The target is nitrogen regulatory protein P-II 1 from Eubacteriales: MKKIEAIVRPEQIEILKDALLKAKINGITINQVFGCGNQYGWTEYHRGTEIIMNTLPKVEFKIVVPDDRLEEIISIIVQNSQTGEVGDGKIFVTEVIDCIRIRSGERGNAAL

The starting binder is a nanobody, numbered sequentially along its chain: QVQLVESGGGSVQAGGSLRLSCAASGYTFRPIAYGWFRQAPGKEREGVAALEYFRKETYYADSVKGRFTVSLDNAKNTVYLQMNSLKPEDTALYYCAAANAPLDDFEDESEYAYWGQGTQVTVSA

Co-folded model of the target and the binder:
Amino acid sequence: MKKIEAIVRPEQIEILKDALLKAKINGITINQVFGCGNQYGWTEYHRGTEIIMNTLPKVEFKIVVPDDRLEEIISIIVQNSQTGEVGDGKIFVTEVIDCIRIRSGERGNAAL
Amino acid sequence: QVQLVESGGGSVQAGGSLRLSCAASGYTFRPIAYGWFRQAPGKEREGVAALEYFRKETYYADSVKGRFTVSLDNAKNTVYLQMNSLKPEDTALYYCAAANAPLDDFEDESEYAYWGQGTQVTVSA
Repeated sequence: MKKIEAIVRPEQIEILKDALLKAKINGITINQVFGCGNQYGWTEYHRGTEIIMNTLPKVEFKIVVPDDRLEEIISIIVQNSQTGEVGDGKIFVTEVIDCIRIRSGERGNAAL
Repeated sequence: QVQLVESGGGSVQAGGSLRLSCAASGYTFRPIAYGWFRQAPGKEREGVAALEYFRKETYYADSVKGRFTVSLDNAKNTVYLQMNSLKPEDTALYYCAAANAPLDDFEDESEYAYWGQGTQVTVSA
């Protein structure tokens, strides 16, 4: 099993969610987050002091998938979130050693 | 952005065969699905065939089932439409299309995000 953590632009929430649901992905967690990276936001002046506004709102999609669906789901995320501009975000992939459905005690891919 | 270029169109007599090609490029991750559409003069564009890449599923309109075959060559990033037993009513401009998500209805144009410019197929009696 693989965990996918996709950091994407906030305006992509509905488009990406709909595409993942069409792919029959169960258990999508969506979080509002803030990112600060190498891109600069904008500069404002308050009482003659420069303030750099470079903490930007982003959305995190968290999804756990079987190994054999990883490339499919990555492709869906990129195609439904990519603009080609700085700030498109990143996808992080990590190994998941087990998943347990609390209701039933099912384990592994059966619990997804 | 995904770019799609069709080729292989031409003129053929009824009962003949043609193979259309659709070369896909300009992507870092391949499209989720590909579709073939056609538009005859004075008619609306209609879905002909489709292929879902990851699910390995193919779909055909009733009018072409058994005569047309859609396939993908991964090494060449090229989708094919093999058209056999061609009929005059198959005369149309054929378009390749690509989707960013699995298909609910392969004949629905709104499911496809990218389109080629089309290749002409003419079938004479």

All structures and outcomes below come from a structural model and have not been verified by measurement.

## Candidate 1

How does the starting nanobody, the first parent sequence, respond to R30H in CDR1 and F54N in CDR2?

Predicted binding is far weaker, and the model finds no reliable pose. In the parent, R30 hydrogen-bonds to target Q79 through its backbone, and F54 rests against target E71, E72 and S75. Asparagine would cover less of that helix, but either mutation could be responsible.

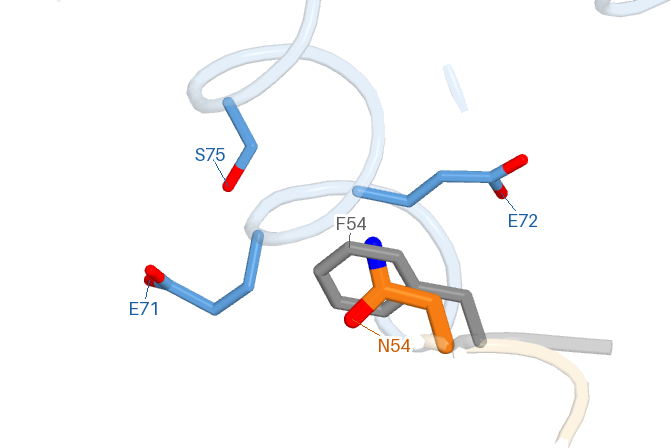
F54N beside target E71, E72 and S75, with the old side chain gray, the new one orange and target residues blue. Throughout, dashed lines are the polar contacts of just the one model drawn; only those that persist from model to model count as bonds in the text.

## Candidate 2

What happens with P31L in CDR1 and F54Y?

Predicted binding is essentially unchanged, so the parent stays. Leucine, like proline, only grazes target Q79. Y54 keeps the ring's packing and adds hydrogen bonds to target S75 and the backbone of E71. Elsewhere, the binder's hydrogen bonds to Q79 rearrange and its R55 loses a salt bridge to target E72, so gains and losses may cancel.

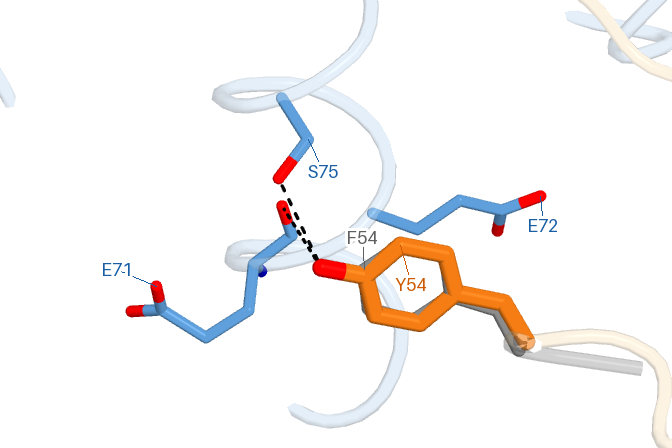
F54Y with target E71, E72 and S75.

## Candidate 3

What about P31V together with D104G in CDR3?

The pair brings a large predicted loss, with no dependable pose. Binder P31 and D104 only brushed target Q79 and K22, respectively, so lost contacts explain little. Removing a proline and introducing a glycine may loosen both loops.

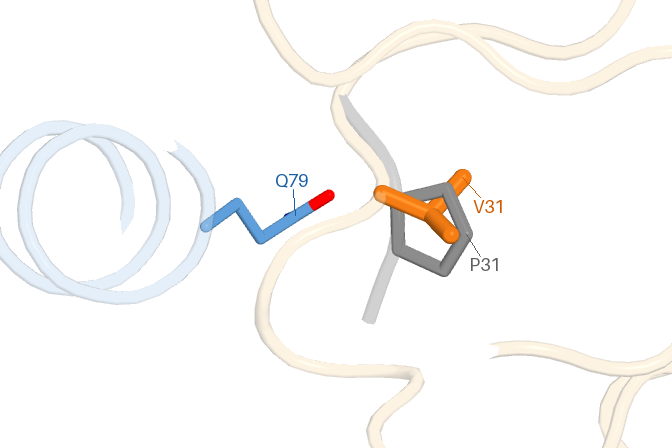
P31V near target Q79, with the variant laid onto the earlier design's pose.

## Candidate 4

How does N100F in CDR3 fare?

It is predicted to bind worse. Phenylalanine lies against target Q79 and makes a backbone hydrogen bond to N80, just as asparagine did, and binder F29 gains a backbone bond to Q79. These contacts do not explain the loss, though a nonpolar ring may be a poor neighbour for two polar amides.

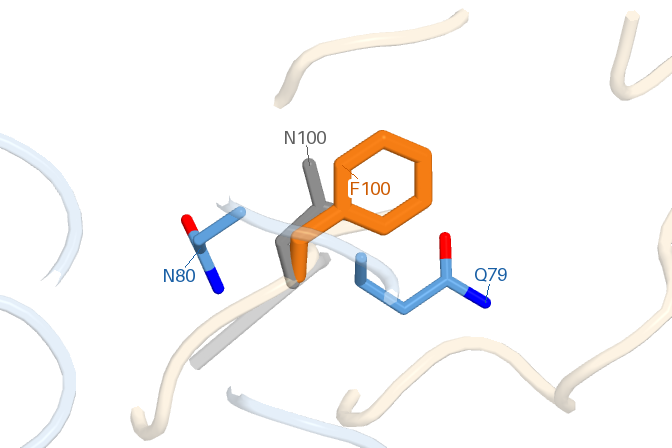
N100F with target Q79 and N80.

## Candidate 5

What does F54Y do alone?

Predicted binding is stronger, and this becomes the parent sequence. Y54 covers target E71, E72 and S75 as before, while binder R30 gains a backbone hydrogen bond to S75 and binder D104 settles against target K22. A hydroxyl-bearing ring plausibly suits this polar surface, although it forms no hydrogen bond here. The comparison suggests that P31L offset the benefit in candidate 2.

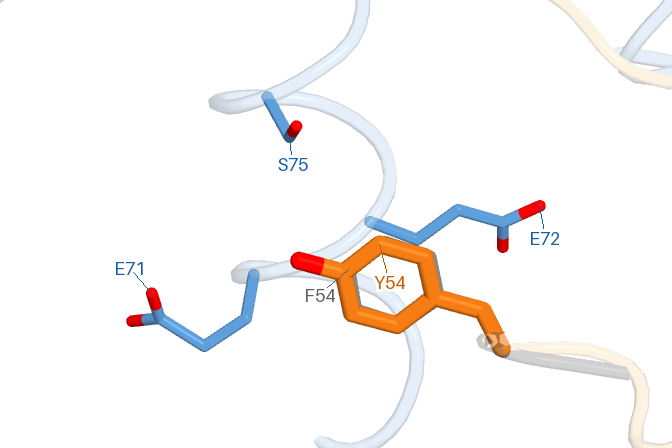
F54Y against target E71, E72 and S75.

## Candidate 6

What follows from F29L in CDR1 combined with Y54G?

The candidate is predicted to bind much worse and cannot be placed with confidence. In the parent, F29 sits on target I74, S75 and V78, and Y54 on E71, E72 and S75. Losing both rings probably strips away much of the packing along this helix, though their shares cannot be separated.

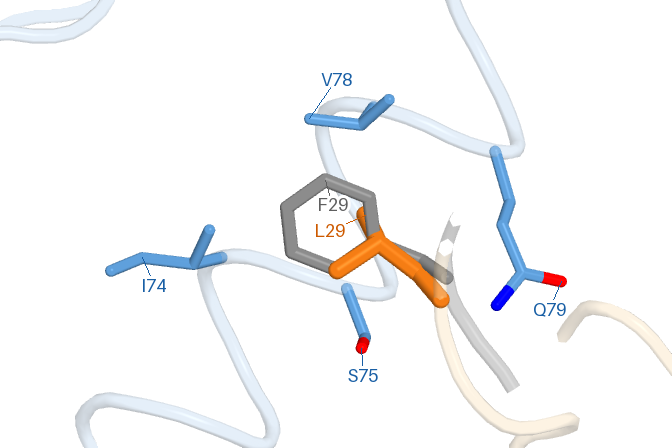
F29L with target I74, S75, V78 and Q79.

## Candidate 7

How do R30P and N100R affect the design?

They give a predicted gain, and both are carried forward. P30 retains the backbone hydrogen bonds to target S75 and Q79, and R100 keeps the packing on Q79 and the backbone bond to N80. Binder T28 and Y54 gain hydrogen bonds to target Q82 and S75, respectively, while binder R55 loses one to the backbone of target A23. Proline may steady CDR1, and arginine offers a long, polar-tipped side chain, but neither can be credited alone.

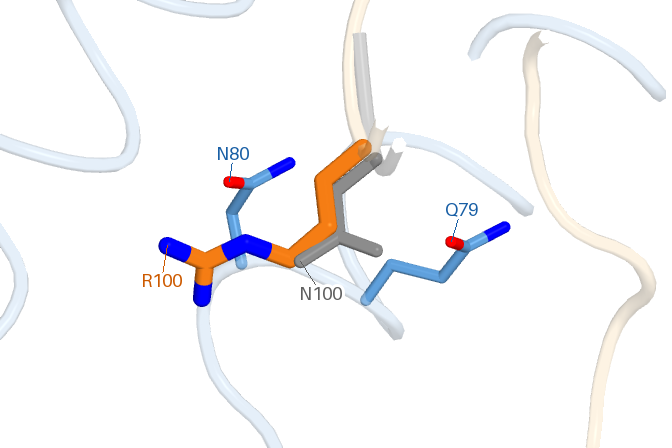
N100R with target Q79 and N80.

## Candidate 8

What is the effect of P30N with A101N in CDR3?

Predicted binding is weaker. N30 keeps proline's backbone bonds. N101 still touches target A19 and adds a hydrogen bond to N80, but gives up alanine's packing on K22. Although other bonds appear, the binder loses those from R100 to N80, T28 to Q82 and Y54 to S75. The new asparagine at 101 may simply displace an existing partner of target N80.

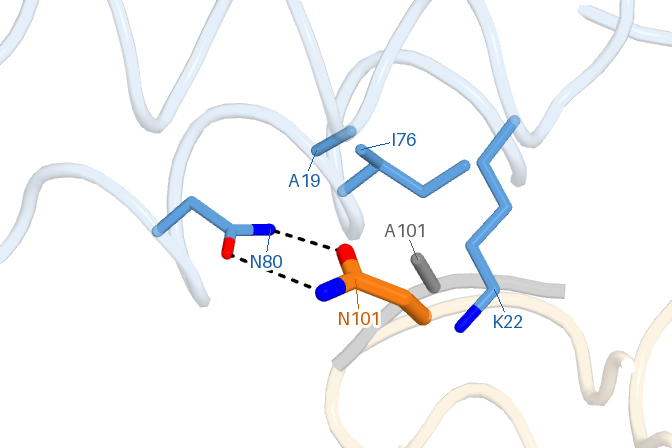
A101N with target A19, K22, I76 and N80.

## Candidate 9

Where do I32K in CDR1 and E111D in CDR3 lead?

They are predicted to be severely damaging, and no convincing pose emerges. The parent's I32 packs against target S75 and I76, and its E111 forms a salt bridge with target K22. Lysine would put a charge against a partly hydrophobic patch, and the shorter aspartate might not reach K22. Either could account for the result.

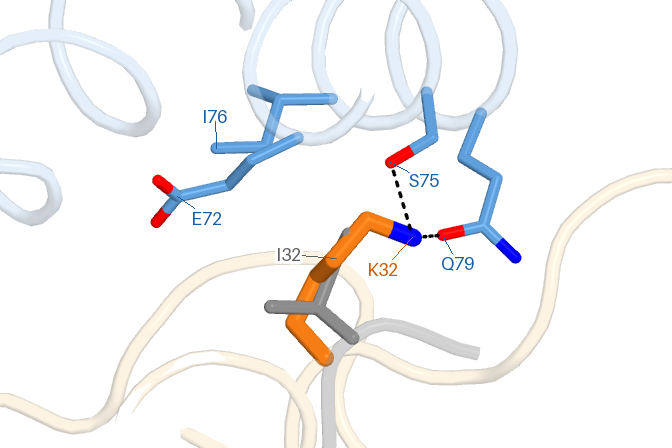
I32K with target E72, S75, I76 and Q79.

## Candidate 10

How does the binder respond to P30D and R100S?

It is predicted to bind worse. Both positions keep their contacts, serine adds a further hydrogen bond to target N80, and binder R55 regains its bond to target A23. However, the binder's T28 and Y54 again lose their bonds to target Q82 and S75. Candidate 8 also lost these on replacing P30, hinting that proline helps position them.

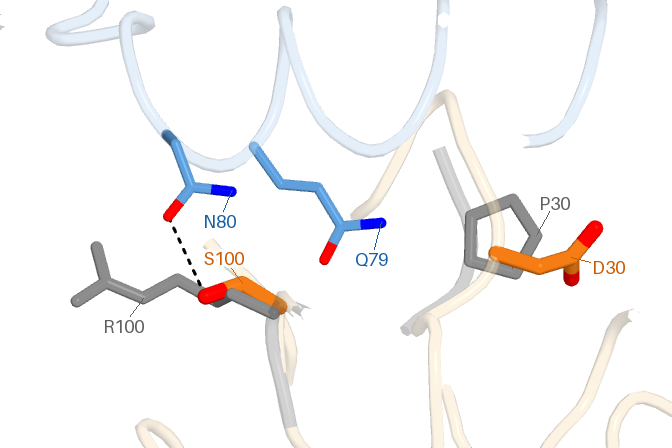
R100S and P30D with target Q79 and N80.

## Candidate 11

What does P102G in CDR3 do?

The result is a predicted loss. Proline nestles against target K22, A23 and I76, whereas glycine scarcely reaches K22. Binder R55 regains its bond to A23, but that apparently cannot make up for leaving this patch uncovered.

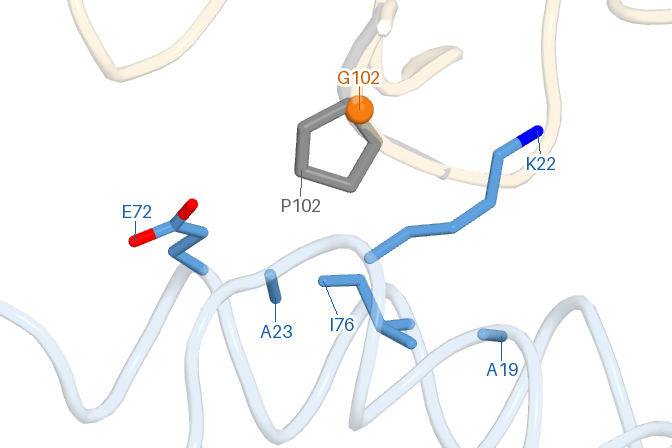
P102G with target A19, K22, A23, E72 and I76.

## Candidate 12

What happens with F29Y?

This mutation is predicted to be advantageous and joins the parent sequence. Tyrosine preserves the packing on target I74, S75 and V78, and a backbone hydrogen bond to target Q79 passes from binder P30 to Y29. The hydroxyl has no evident partner, so the benefit may come from a small shift in how the loop sits.

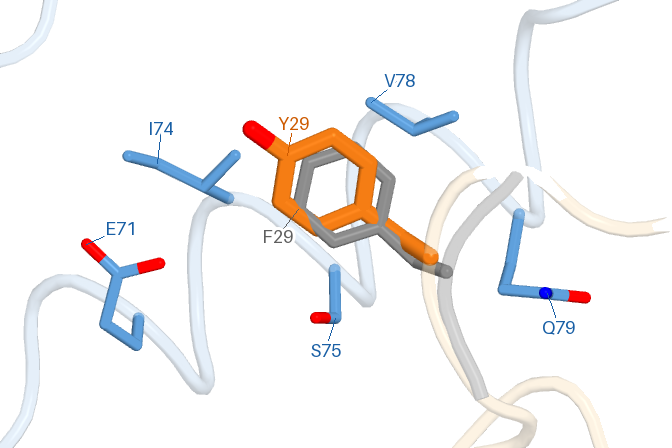
F29Y with target E71, I74, S75, V78 and Q79.

## Candidate 13

How do P31V and P102N fare together?

Predicted binding is much weaker. V31, like proline, hardly touches target Q79. N102 keeps contact with target A23 but loses K22 and I76. Binder Y54 loses its bond to target S75, and the backbone bond to Q79 returns from binder Y29 to P30. Reduced packing at 102 echoes candidate 11, but P31V may contribute too.

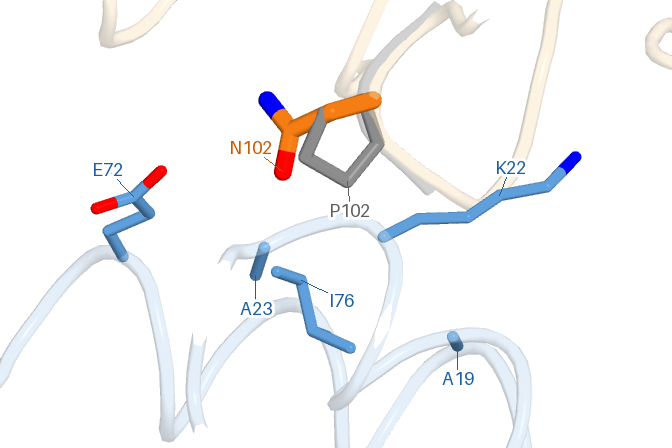
P102N with target A19, K22, A23, E72 and I76.

## Candidate 14

What comes of Y54G with D104G?

The predicted loss is large, and the pose becomes uncertain. Glycine can supply neither Y54's packing on target E71, E72 and S75 nor its hydrogen bond to S75. D104's side chain, which rested on target K22, also disappears. Each mutation has appeared in another strongly unfavorable pair, but neither has been tested alone.

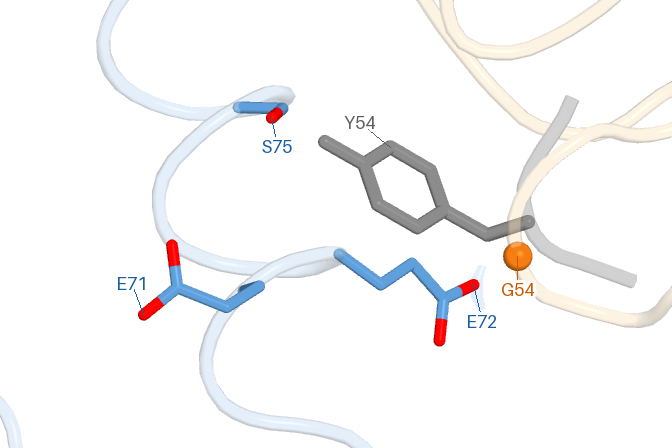
Y54G with target E71, E72 and S75.

## Candidate 15

What is the effect of P30K alone?

The candidate is predicted to bind worse. In the current parent, P30 only skims target S75 and Q79. K30 makes a backbone hydrogen bond to Q79, but binder Y29 loses its own, and binder Y54 loses its bond to S75. Proline's value probably lies in shaping the loop.

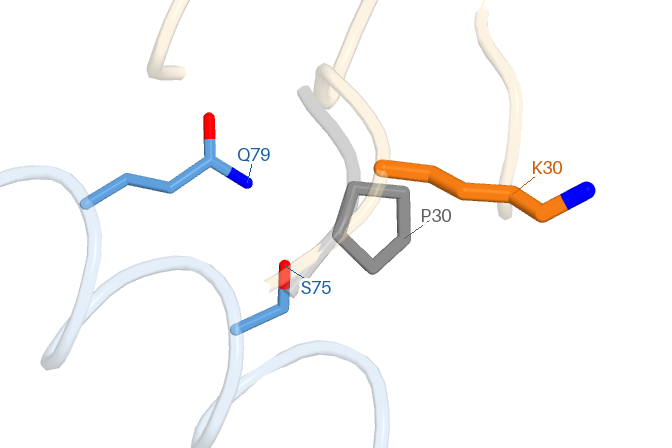
P30K with target S75 and Q79.

## Candidate 16

And what about the hydrophobic substitution P30L?

It is predicted to be damaging. Where proline made only light contact, L30 takes over the backbone bond to target Q79 from binder Y29. Since charged and nonpolar replacements behave alike, proline's backbone constraint seems to matter more than side-chain polarity.

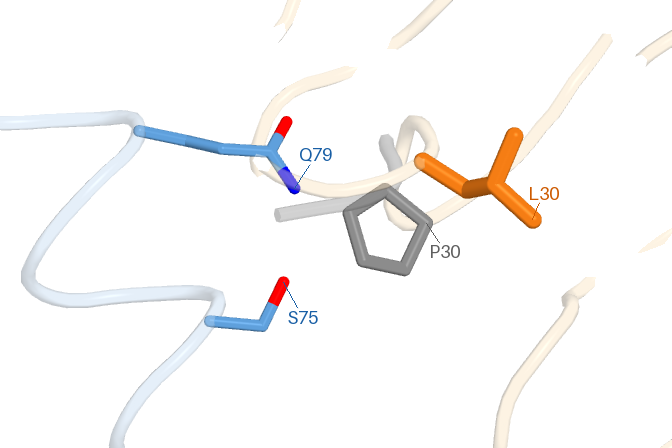
P30L with target S75 and Q79.

## Candidate 17

What do Y34F in CDR1 and P102Y do together?

Predicted binding is stronger, and both are kept. Binder position 34 has no stable target contact before or after. Y102 retains target K22 and A23 and trades I76 for packing and a hydrogen bond with E72. Binder D104 gains a salt bridge to K22, while binder T28 loses its bond to target Q82. Binder R55 loses both its salt bridge to target E72 and an unfavorable approach to target R69. Tyrosine's reach across two helices plausibly helps, but an indirect effect of Y34F cannot be excluded.

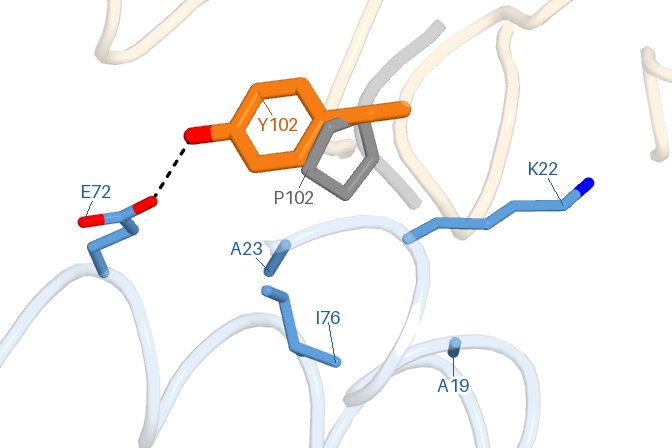
P102Y with target A19, K22, A23, E72 and I76.

## The final design

Candidate 17 is the best overall, carrying F29Y, R30P, Y34F, F54Y, N100R and P102Y. It is predicted to bind far better than the starting nanobody, with a confidently modelled interface.

Its sequence is: QVQLVESGGGSVQAGGSLRLSCAASGYTYPPIAFGWFRQAPGKEREGVAALEYYRKETYYADSVKGRFTVSLDNAKNTVYLQMNSLKPEDTALYYCAAARAYLDDFEDESEYAYWGQGTQVTVSA

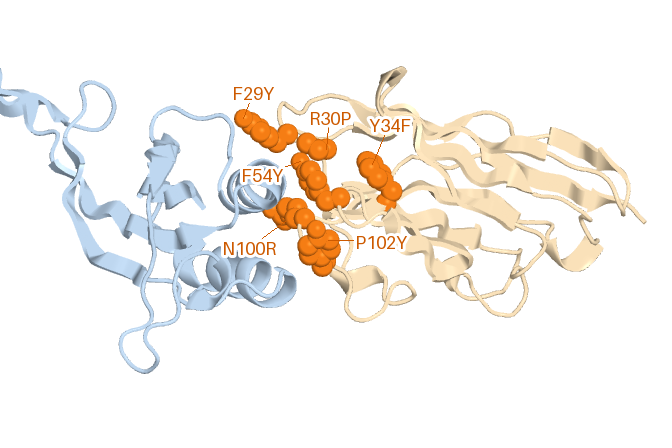
The final complex, with the target pale blue, the binder pale orange and side chains that differ from the start as orange spheres.

## What the predictions favor

Along the target helix from E71 to N80, the predictions favor aromatic rings with polar tips: binder Y29 over I74, S75 and V78, and Y54 over E71, E72 and S75. Hydrophobic I32 covers target S75 and I76. Binder R100 lies along target Q79 and bonds to N80 through the backbone. Phenylalanine at 100 fares worse than asparagine, and arginine's advantage is seen only in paired mutations.

On the neighbouring helix, small A101 fits against target A19, and acidic D104 pairs with target K22. Binder position 102 appears to need a ring that covers target K22 and A23, with tyrosine also reaching E72. Prolines are favored at binder positions 30 and 31, probably for loop shape.

The predictions argue against replacing P30 or putting glycine at 102. With less certainty, because the mutations came in pairs, they also disfavor replacing P31, losing the rings at 29 or 54, a charge at 32, asparagine at 101 or 102, glycine at 104 and shortening E111. An extra hydrogen bond offers little predicted benefit when it comes at the cost of existing contacts.